Side-chain swaps in a minibinder against TsaE

The target is the tRNA threonylcarbamoyladenosine biosynthesis protein TsaE from Aerococcaceae.

Target sequence: MRIRTTSHAETQQVAKLLAQYIQPGMVIRLDGPLGAGKTTFTQGFAQGLGITRRVNSPTYTIVKQYPIPDKNFELIHMDAYRLEQGGAESLDIDAVLSPDAITFIEWAQFIEGYLPEDYLMIQLNPLDSTTREITIKPCGNSLKYDNVIAMIEDAVEERGLI

Starting binder sequence: SPLLEAFRELARDAFAAAESMDEDEREDLFDELFELMKTVIAAQEDPEVKAELRAFFDRVIERYEEFLERHQ

Here is the predicted structure of the unmutated complex.
């Protein structure tokens, strides 16, 4: 599905809405060029999970865990940038891809061989100075990601965001 | 290299600006700086330029961690 936004606030709103349909054990890959709104989307997504602290890319630590208020699962935020030349084999990948967490991955092209067969891909593209396109698609053959996308599409349409 | 000089100037300006910022503003500033530096480095095809910029970026990250310790 594709969603067009015309402001920072609108991109954040879409990310916040999307997060309400993501369940533990799901893996989200976020892609986009510089200026596409990845930081805005990430903040909105975290807010949608009920996380009130700021969520920034864990460039140095690679992985950061955020407790979700009133839930028995967490957000795992990963930035794979530093893994371009290897090192992913020394990570506890089972902990990163935990069935008891939502895993949100930036720079995932550097760990493609470690990604699960099925995940949700979100791609941000700038169309002009204020307009962004959010593409949301399943990777693999998982019915759960197809169903999540269908629920998100209904919610976005109901709110007049498409 | 011209890119290394640009990185040095950006880092200098960011650390200078951060002295007068609150914690949230600092986190946003350095998130943007790091995303810019990561993007430029990942796009380099010349392995010597790429290695040079990566080494500098590692030093920027280290300096940022020291900065956070001083401002806790």
């Amino acid at each position: 599905m594709r969603i067009r936004t015309t402001s920072h606030a609108e991109t954040q709103q879409v990310a916040k809405l999307l997060a309400q349909y993501i369940q533990p054990g799901m893996v989200i890959r976020l892609d986009g060029p510089l200026g596409a709104g990845k930081t805005t989307f990430t903040q909105g997504f975290a807010q949608g999970l009920g996380i009130t602290r700021r969520v920034n890319s864990p460039t140095y630590t690679i992985v950061k865990q955020y407790p979700i208020p009133d839930k028995n699962f967490e957000l795992i935020h990963m930035d794979a940038y530093r893994l371009e030349q290897g090192g992913a084999e020394s990570l506890d990948i089972d902990a990163v891809l935990s069935p008891d967490a939502i895993t949100f991955i930036e720079w995932a092209q550097f760990i493609e061989g470690y990604l699960p067969e099925d995940y949700l891909m979100i791609q941000l593209n700038p169309l002009d100075s204020t307009t962004r396109e959010i593409t949301i698609k399943p990777c693999g053959n998982s019915l759960k990601y197809d169903n999540v996308i269908a629920m998100i599409e209904d919610a976005v349409e109901e709110r007049g965001l498409i | 290299s011209p890119l290394l000089e640009a990185f040095r100037e950006l880092a200098r300006d960011a650390f200078a600006a951060a002295e007068s910022m609150d914690e949230d503003e600092r986190e946003d500033l350095f998130d943007e700086l790091f995303e810019l530096m990561k993007t430029v480095i990942a796009a380099q095809e010349d392995p010597e330029v790429k290695a040079e910029l990566r080494a500098f970026f590692d030093r920027v990250i280290e300096r940022y961690e020291e900065f956070l310790e001083r401002h806790q």

All structures and outcomes here come from computer prediction, and none has been measured in an experiment.

Round 1 makes two swaps in the binder's second helix, E35→Y and A42→W. In the starting design, which is the first template, E35 forms a salt bridge with target K38 and lies against L34 and W107, near the like-charged E106. A42 also touches target W107. The variant comes out behind in the prediction. Y35 hydrogen-bonds to target K38 and the G32 backbone, while W42 reaches target W107 and F110. These contacts may not repay the lost salt bridge, though either swap could be responsible.

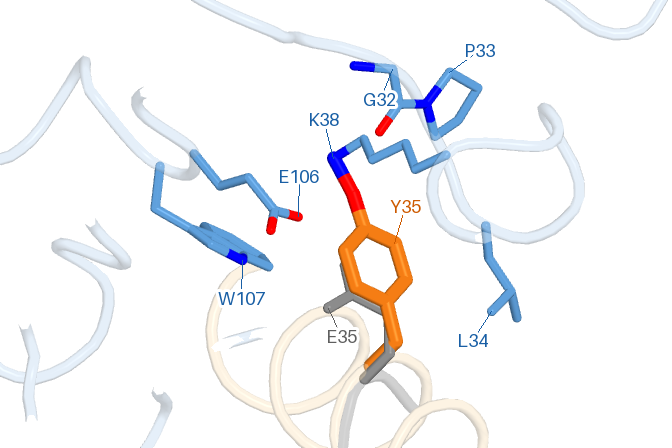
E35→Y, with the old side chain gray, the new one orange, and target residues including G32, K38 and W107 blue. Here and below, any dashes link polar atoms that lie close in one sampled model; the description keeps to bonds found in a majority of the models.

Round 2 combines E27→K, E35→M and K50→P. Binder E27 grazes target R54 and N56, E35 pairs with target K38, and K50, in the third helix, pairs with target E84. The prediction puts this design far behind, with no reliable placement on the target. Removing two salt bridges is a plausible cause, and proline may also distort the helix.

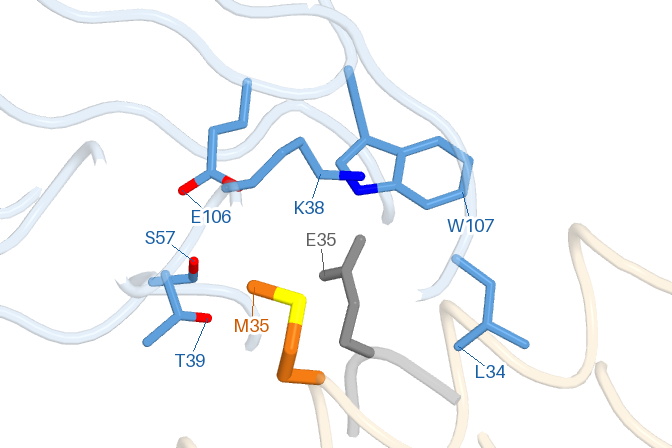
E35→M beside target L34, K38, E106 and W107.

Round 3 tries L36→W, K38→I and R54→Y. L36 rests on target L34. The binder's K38 lies against target T59, Y81 and W107, hydrogen-bonding to T59 and forming a salt bridge with D79, while the binder's R54 bonds to target E84 and Q85. This combination comes out far behind, and its pose is uncertain. Neither isoleucine nor tyrosine offers a positive charge to those target acids, which may explain the drop.

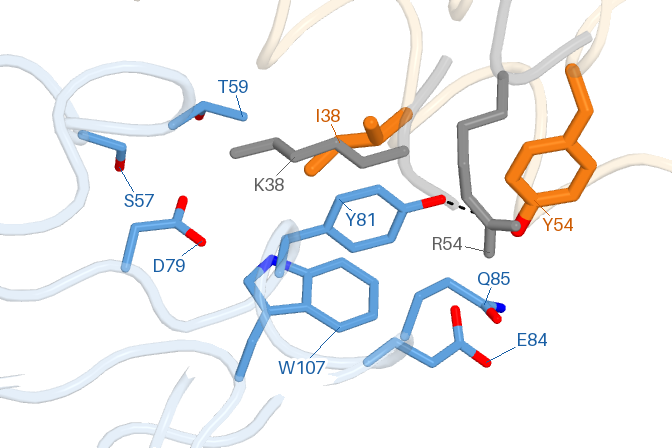
K38→I and R54→Y among target T59, D79, Y81 and E84.

In round 4 the swaps are D31→T, at a contact with target N56, and R54→M, at the link to target E84 and Q85. The pair falls behind the template in the prediction. No dependable contacts emerge, but methionine, although long and flexible, cannot replace arginine's salt bridge.

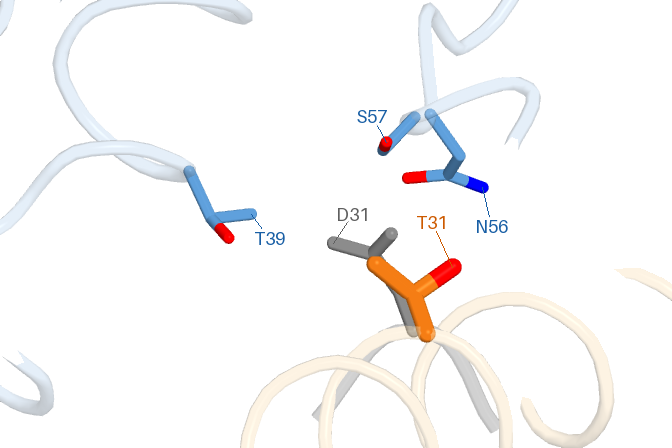
D31→T near target T39, N56 and S57.

Round 5 pairs E35→G with K38→R, changing the binder's salt-bridge partners for target K38 and D79, respectively. The result lands far behind, without a settled binding position. Glycine removes a charge and tends to loosen helices, while arginine keeps its charge but may be too broad for the space lysine occupies.

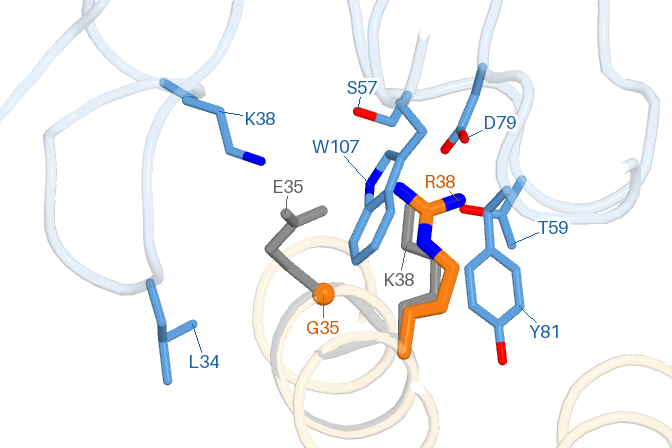
K38→R and E35→G overlaid on the template's pose, with target K38, T59 and D79.

Round 6 alters the third helix through R54→K, F57→V and I61→M. Binder R54 engages target E84 and Q85, F57 covers target T59 and Y81, and I61 meets target Y60. In the prediction the variant comes out behind, and its docking is unclear. Shorter side chains at 54 and 57 may fail to reach their partners.

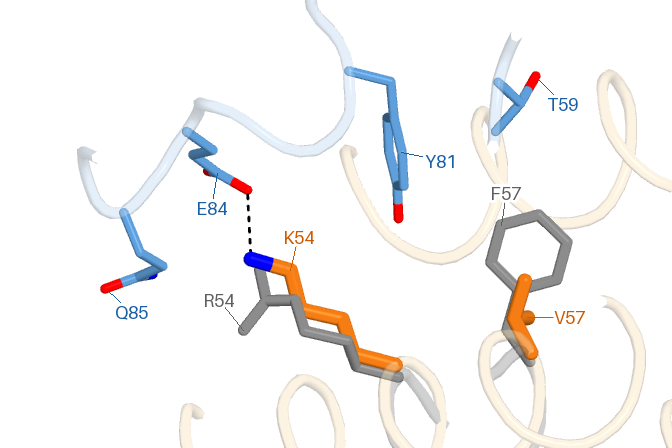
R54→K and F57→V facing target T59, Y81, E84 and Q85.

Round 7 brings D31→L and R54→Y, replacing the aspartate beside target N56 and the arginine beside target E84 and Q85. This design finishes far behind, with no trustworthy pose. A hydrophobic leucine in polar surroundings could compound the loss of a salt bridge.

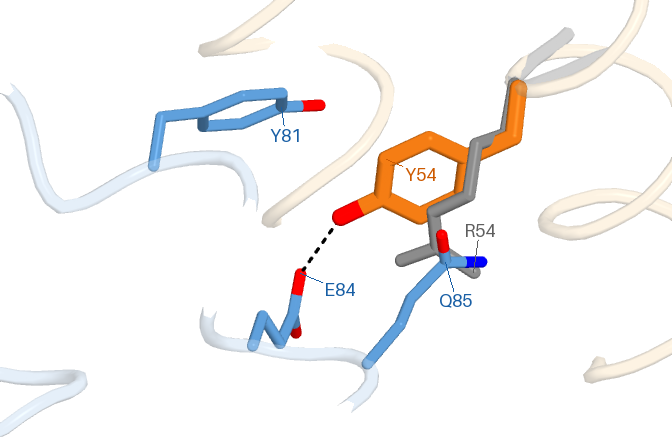
R54→Y with target Y81, E84 and Q85.

Round 8 introduces F34→M, L36→V and K38→D. F34 has no consistent target contact, L36 touches target L34, and binder K38 pairs with target D79. The prediction leaves the trio far behind and cannot place it reliably. Charge reversal at 38 is a natural suspect, since it would set one acid against another.

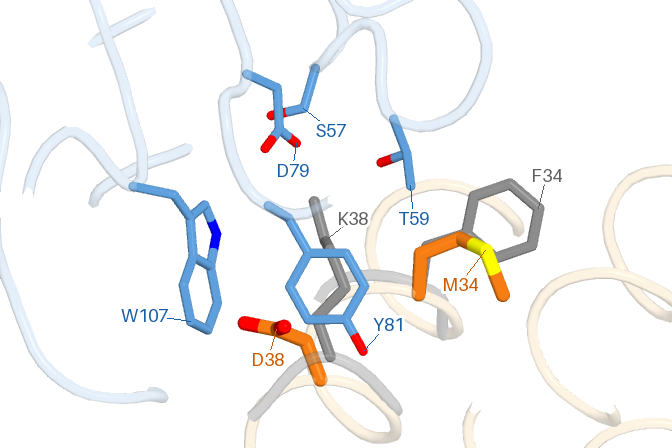
K38→D and F34→M overlaid on the template's pose, with target T59, D79 and Y81.

Round 9 tests K50→E and F57→L. The lysine pairs with target E84, and the phenylalanine leans on target T59 and Y81. The variant comes out behind, its contacts unresolved. E50 may repel target E84, and leucine may cover the neighboring surface less well than an aromatic ring does.

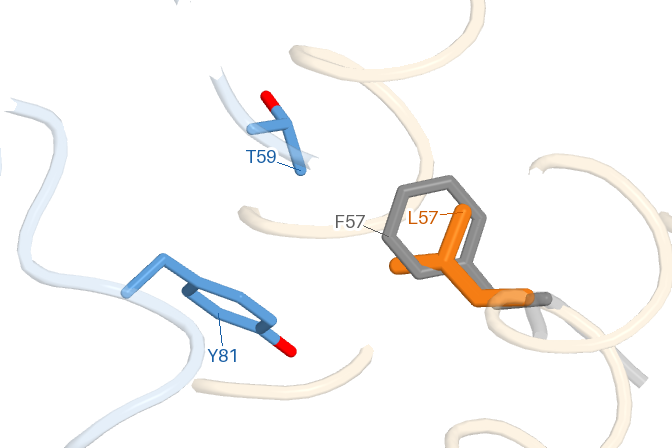
F57→L next to target T59 and Y81.

Round 10 joins L36→K, at the contact with target L34, to K38→R, at the site formed by target T59, D79, Y81 and W107. Together they come out far behind in the prediction, with no convincing pose. Arginine at 38 has now featured in two large losses, suggesting that positive charge alone is insufficient, although a second swap accompanies it each time.

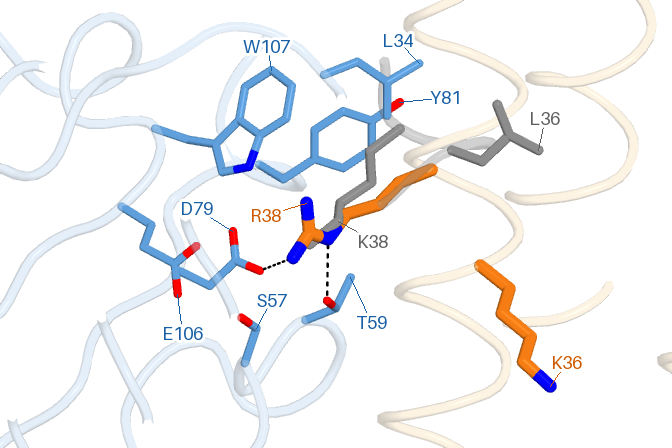
K38→R and L36→K amid target L34, T59, D79 and W107.

Round 11 makes E27→Y and K50→Q. E27 only brushes target R54 and N56, whereas K50 forms a salt bridge with target E84. The design ends up behind the template. Y27 settles against target R54, but binder D24 loses its contact there, and Q50 hardly reaches target E84. The tyrosine seems to trade one contact for another, leaving the lost charge pair uncompensated.

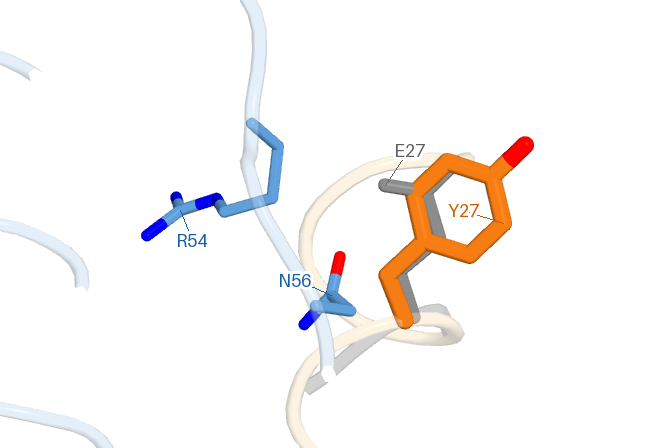
E27→Y alongside target R54 and N56.

Round 12 tries E27→D and I61→L. E27 sits at the edge of target R54 and N56, and I61 touches target Y60. This variant comes out ahead in the prediction and becomes the template. D27 lies more firmly against both its neighbors, and L61 meets target T59 as well as Y60. Elsewhere, binder D58 gains a salt bridge with target R82, and E62 and E65 reach target Y60. Changing shape while keeping the chemistry may let the helices seat more closely, though neither swap can be credited alone.

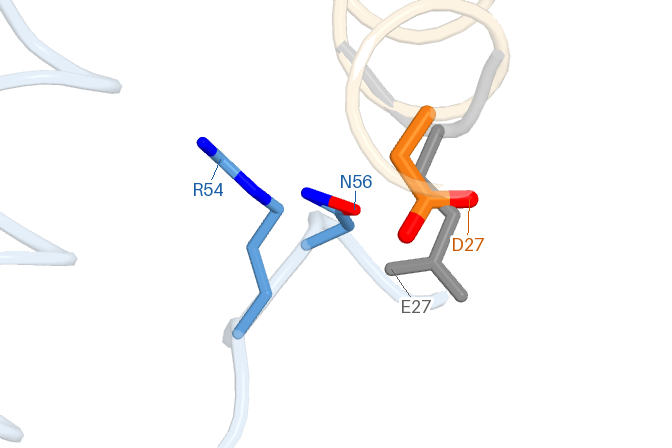
E27→D alongside target R54 and N56.

Round 13 applies E35→Q and K38→N to the new template, where these binder residues still pair with target K38 and D79. The prediction places the result far behind and yields no firm pose. Amides can hydrogen-bond but cannot form salt bridges, so polarity without charge appears inadequate for this pair of positions.

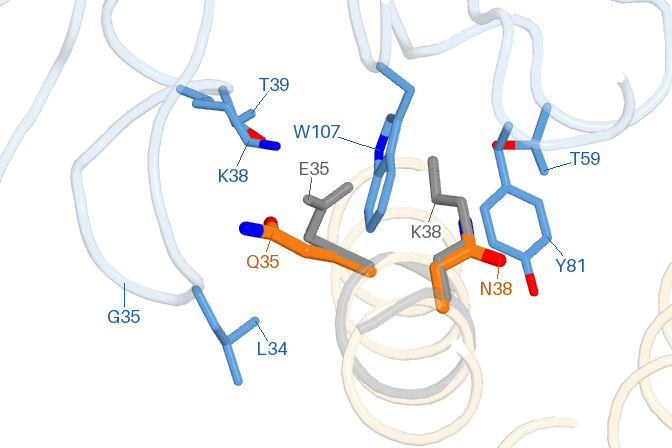
K38→N and E35→Q overlaid on the template's pose, with target K38, T59, Y81 and W107.

Round 14 makes D24→L and I41→L in the second helix, where the old residues touch target R54 and Y81, respectively. The variant comes out far behind. Each leucine keeps its predecessor's partner, so the contacts do not explain the loss.

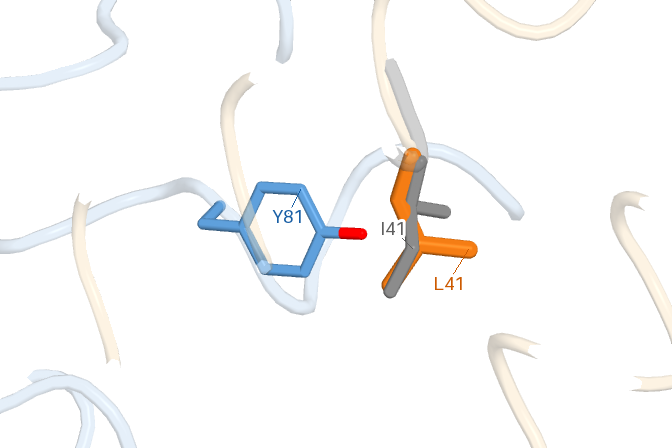
I41→L against target Y81.

Round 15 combines D31→N with T39→H. In this template, D31 skims target T39, N56 and S57, and the binder's own T39 lightly touches target L34 and W107. The pair moves ahead in the prediction, and both swaps are carried forward. N31 hydrogen-bonds to target T39, N56 and the S57 backbone. H39 fits against target P33, L34 and W107 and hydrogen-bonds to target K38. Binder D28 also gains contact with target R54 and a hydrogen bond to N56.

There are costs: binder E35 leaves target L34 and approaches the like-charged D79, while D58 and E62 lose their links to target R82 and Y60. The new hydrogen bonds and histidine's fuller packing probably outweigh these. Unlike aspartate, the asparagine side chain can both donate and accept hydrogen bonds, which may suit this polar patch.

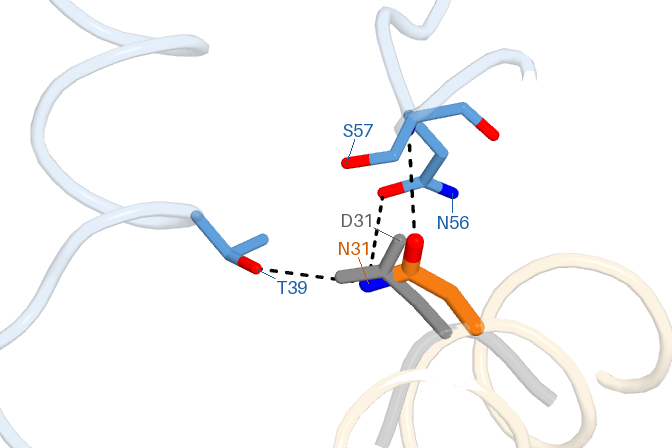
D31→N among target T39, N56 and S57.

Round 16 introduces L36→Y, A42→T and E65→V. L36 now only grazes target L34, A42 touches target W107, and E65 touches target Y60. The three come out ahead in the prediction and enter the template. Y36 makes fuller contact with target L34, while T42 and V65 keep the same partners. Binder F34 now reaches target T59, and binder R54 exchanges target Q85 for Y81. Better nonpolar packing is a reasonable explanation, but each swap's share is unknown.

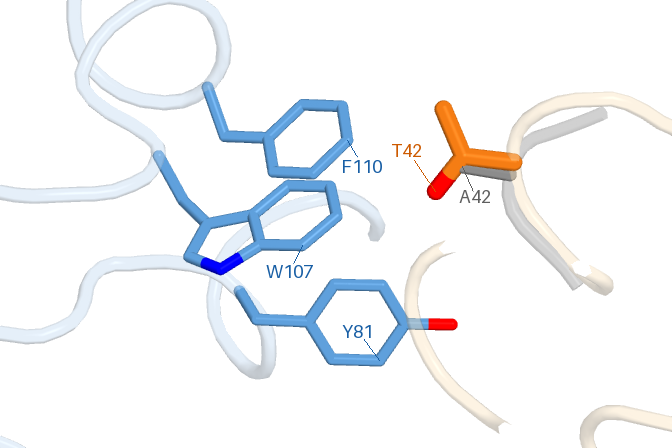
A42→T near target Y81, W107 and F110.

Round 17 tests K38→A and F57→G. Both old residues contact target T59 and Y81, and the lysine also engages target D79 and W107. The design drops far behind, with no credible placement. Stripping away both side chains probably empties the center of the interface, and glycine may weaken the third helix.

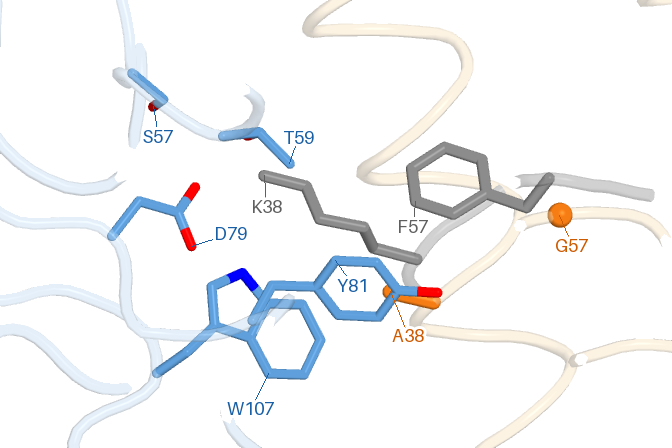
K38→A and F57→G with target T59, D79, Y81 and W107.

Round 18 makes D27→Y, K38→A and I41→P. D27 hydrogen-bonds to target N56, binder K38 bonds to target T59 and D79, and I41 just reaches target Y81. In the prediction this set comes out far behind, its pose undetermined. Lost polar bonds and a proline within the second helix could both contribute.

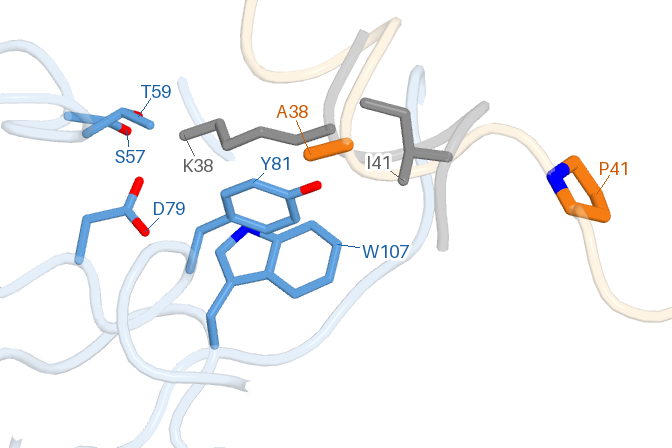
K38→A and I41→P with target T59, D79, Y81 and W107.

The best design is the template from round 16, carrying E27→D, D31→N, L36→Y, T39→H, A42→T, I61→L and E65→V. It comes out far ahead of the start in the prediction, with a confidently modelled interface.

Final binder sequence: SPLLEAFRELARDAFAAAESMDEDERDDLFNELFEYMKHVITAQEDPEVKAELRAFFDRVLERYVEFLERHQ

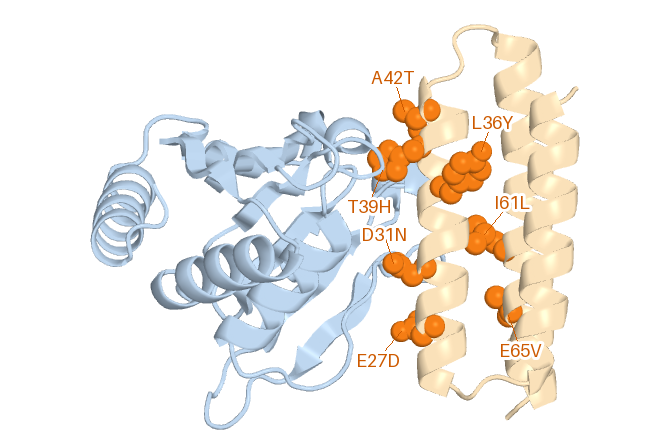
The final complex, with the target pale blue, the binder pale orange, and side chains that differ from the start as orange spheres.

Against this target, the predictions favor a binder that keeps lysine at 38, where it can pair with target D79, hydrogen-bond to T59 and lie along Y81 and W107. Every variant replacing it falls far behind, though always alongside other swaps. They also favor glutamate at 35 opposite target K38, K50 and R54 opposite target E84, and phenylalanine at 57 over target T59 and Y81.

Around that core, the preferred binder offers short polar side chains, D27, D28 and N31, to the target loop containing R54, N56 and S57. It sets the rings of Y36 and H39 against target L34, T42 against target W107, L61 against target T59 and R82, and V65 against target Y60. The gains come in groups, so they support combinations more firmly than single residues. The predictions argue against neutralizing or reversing the paired charges, shrinking F57, placing leucines at both 24 and 41, or putting glycine or proline into the two contacting helices.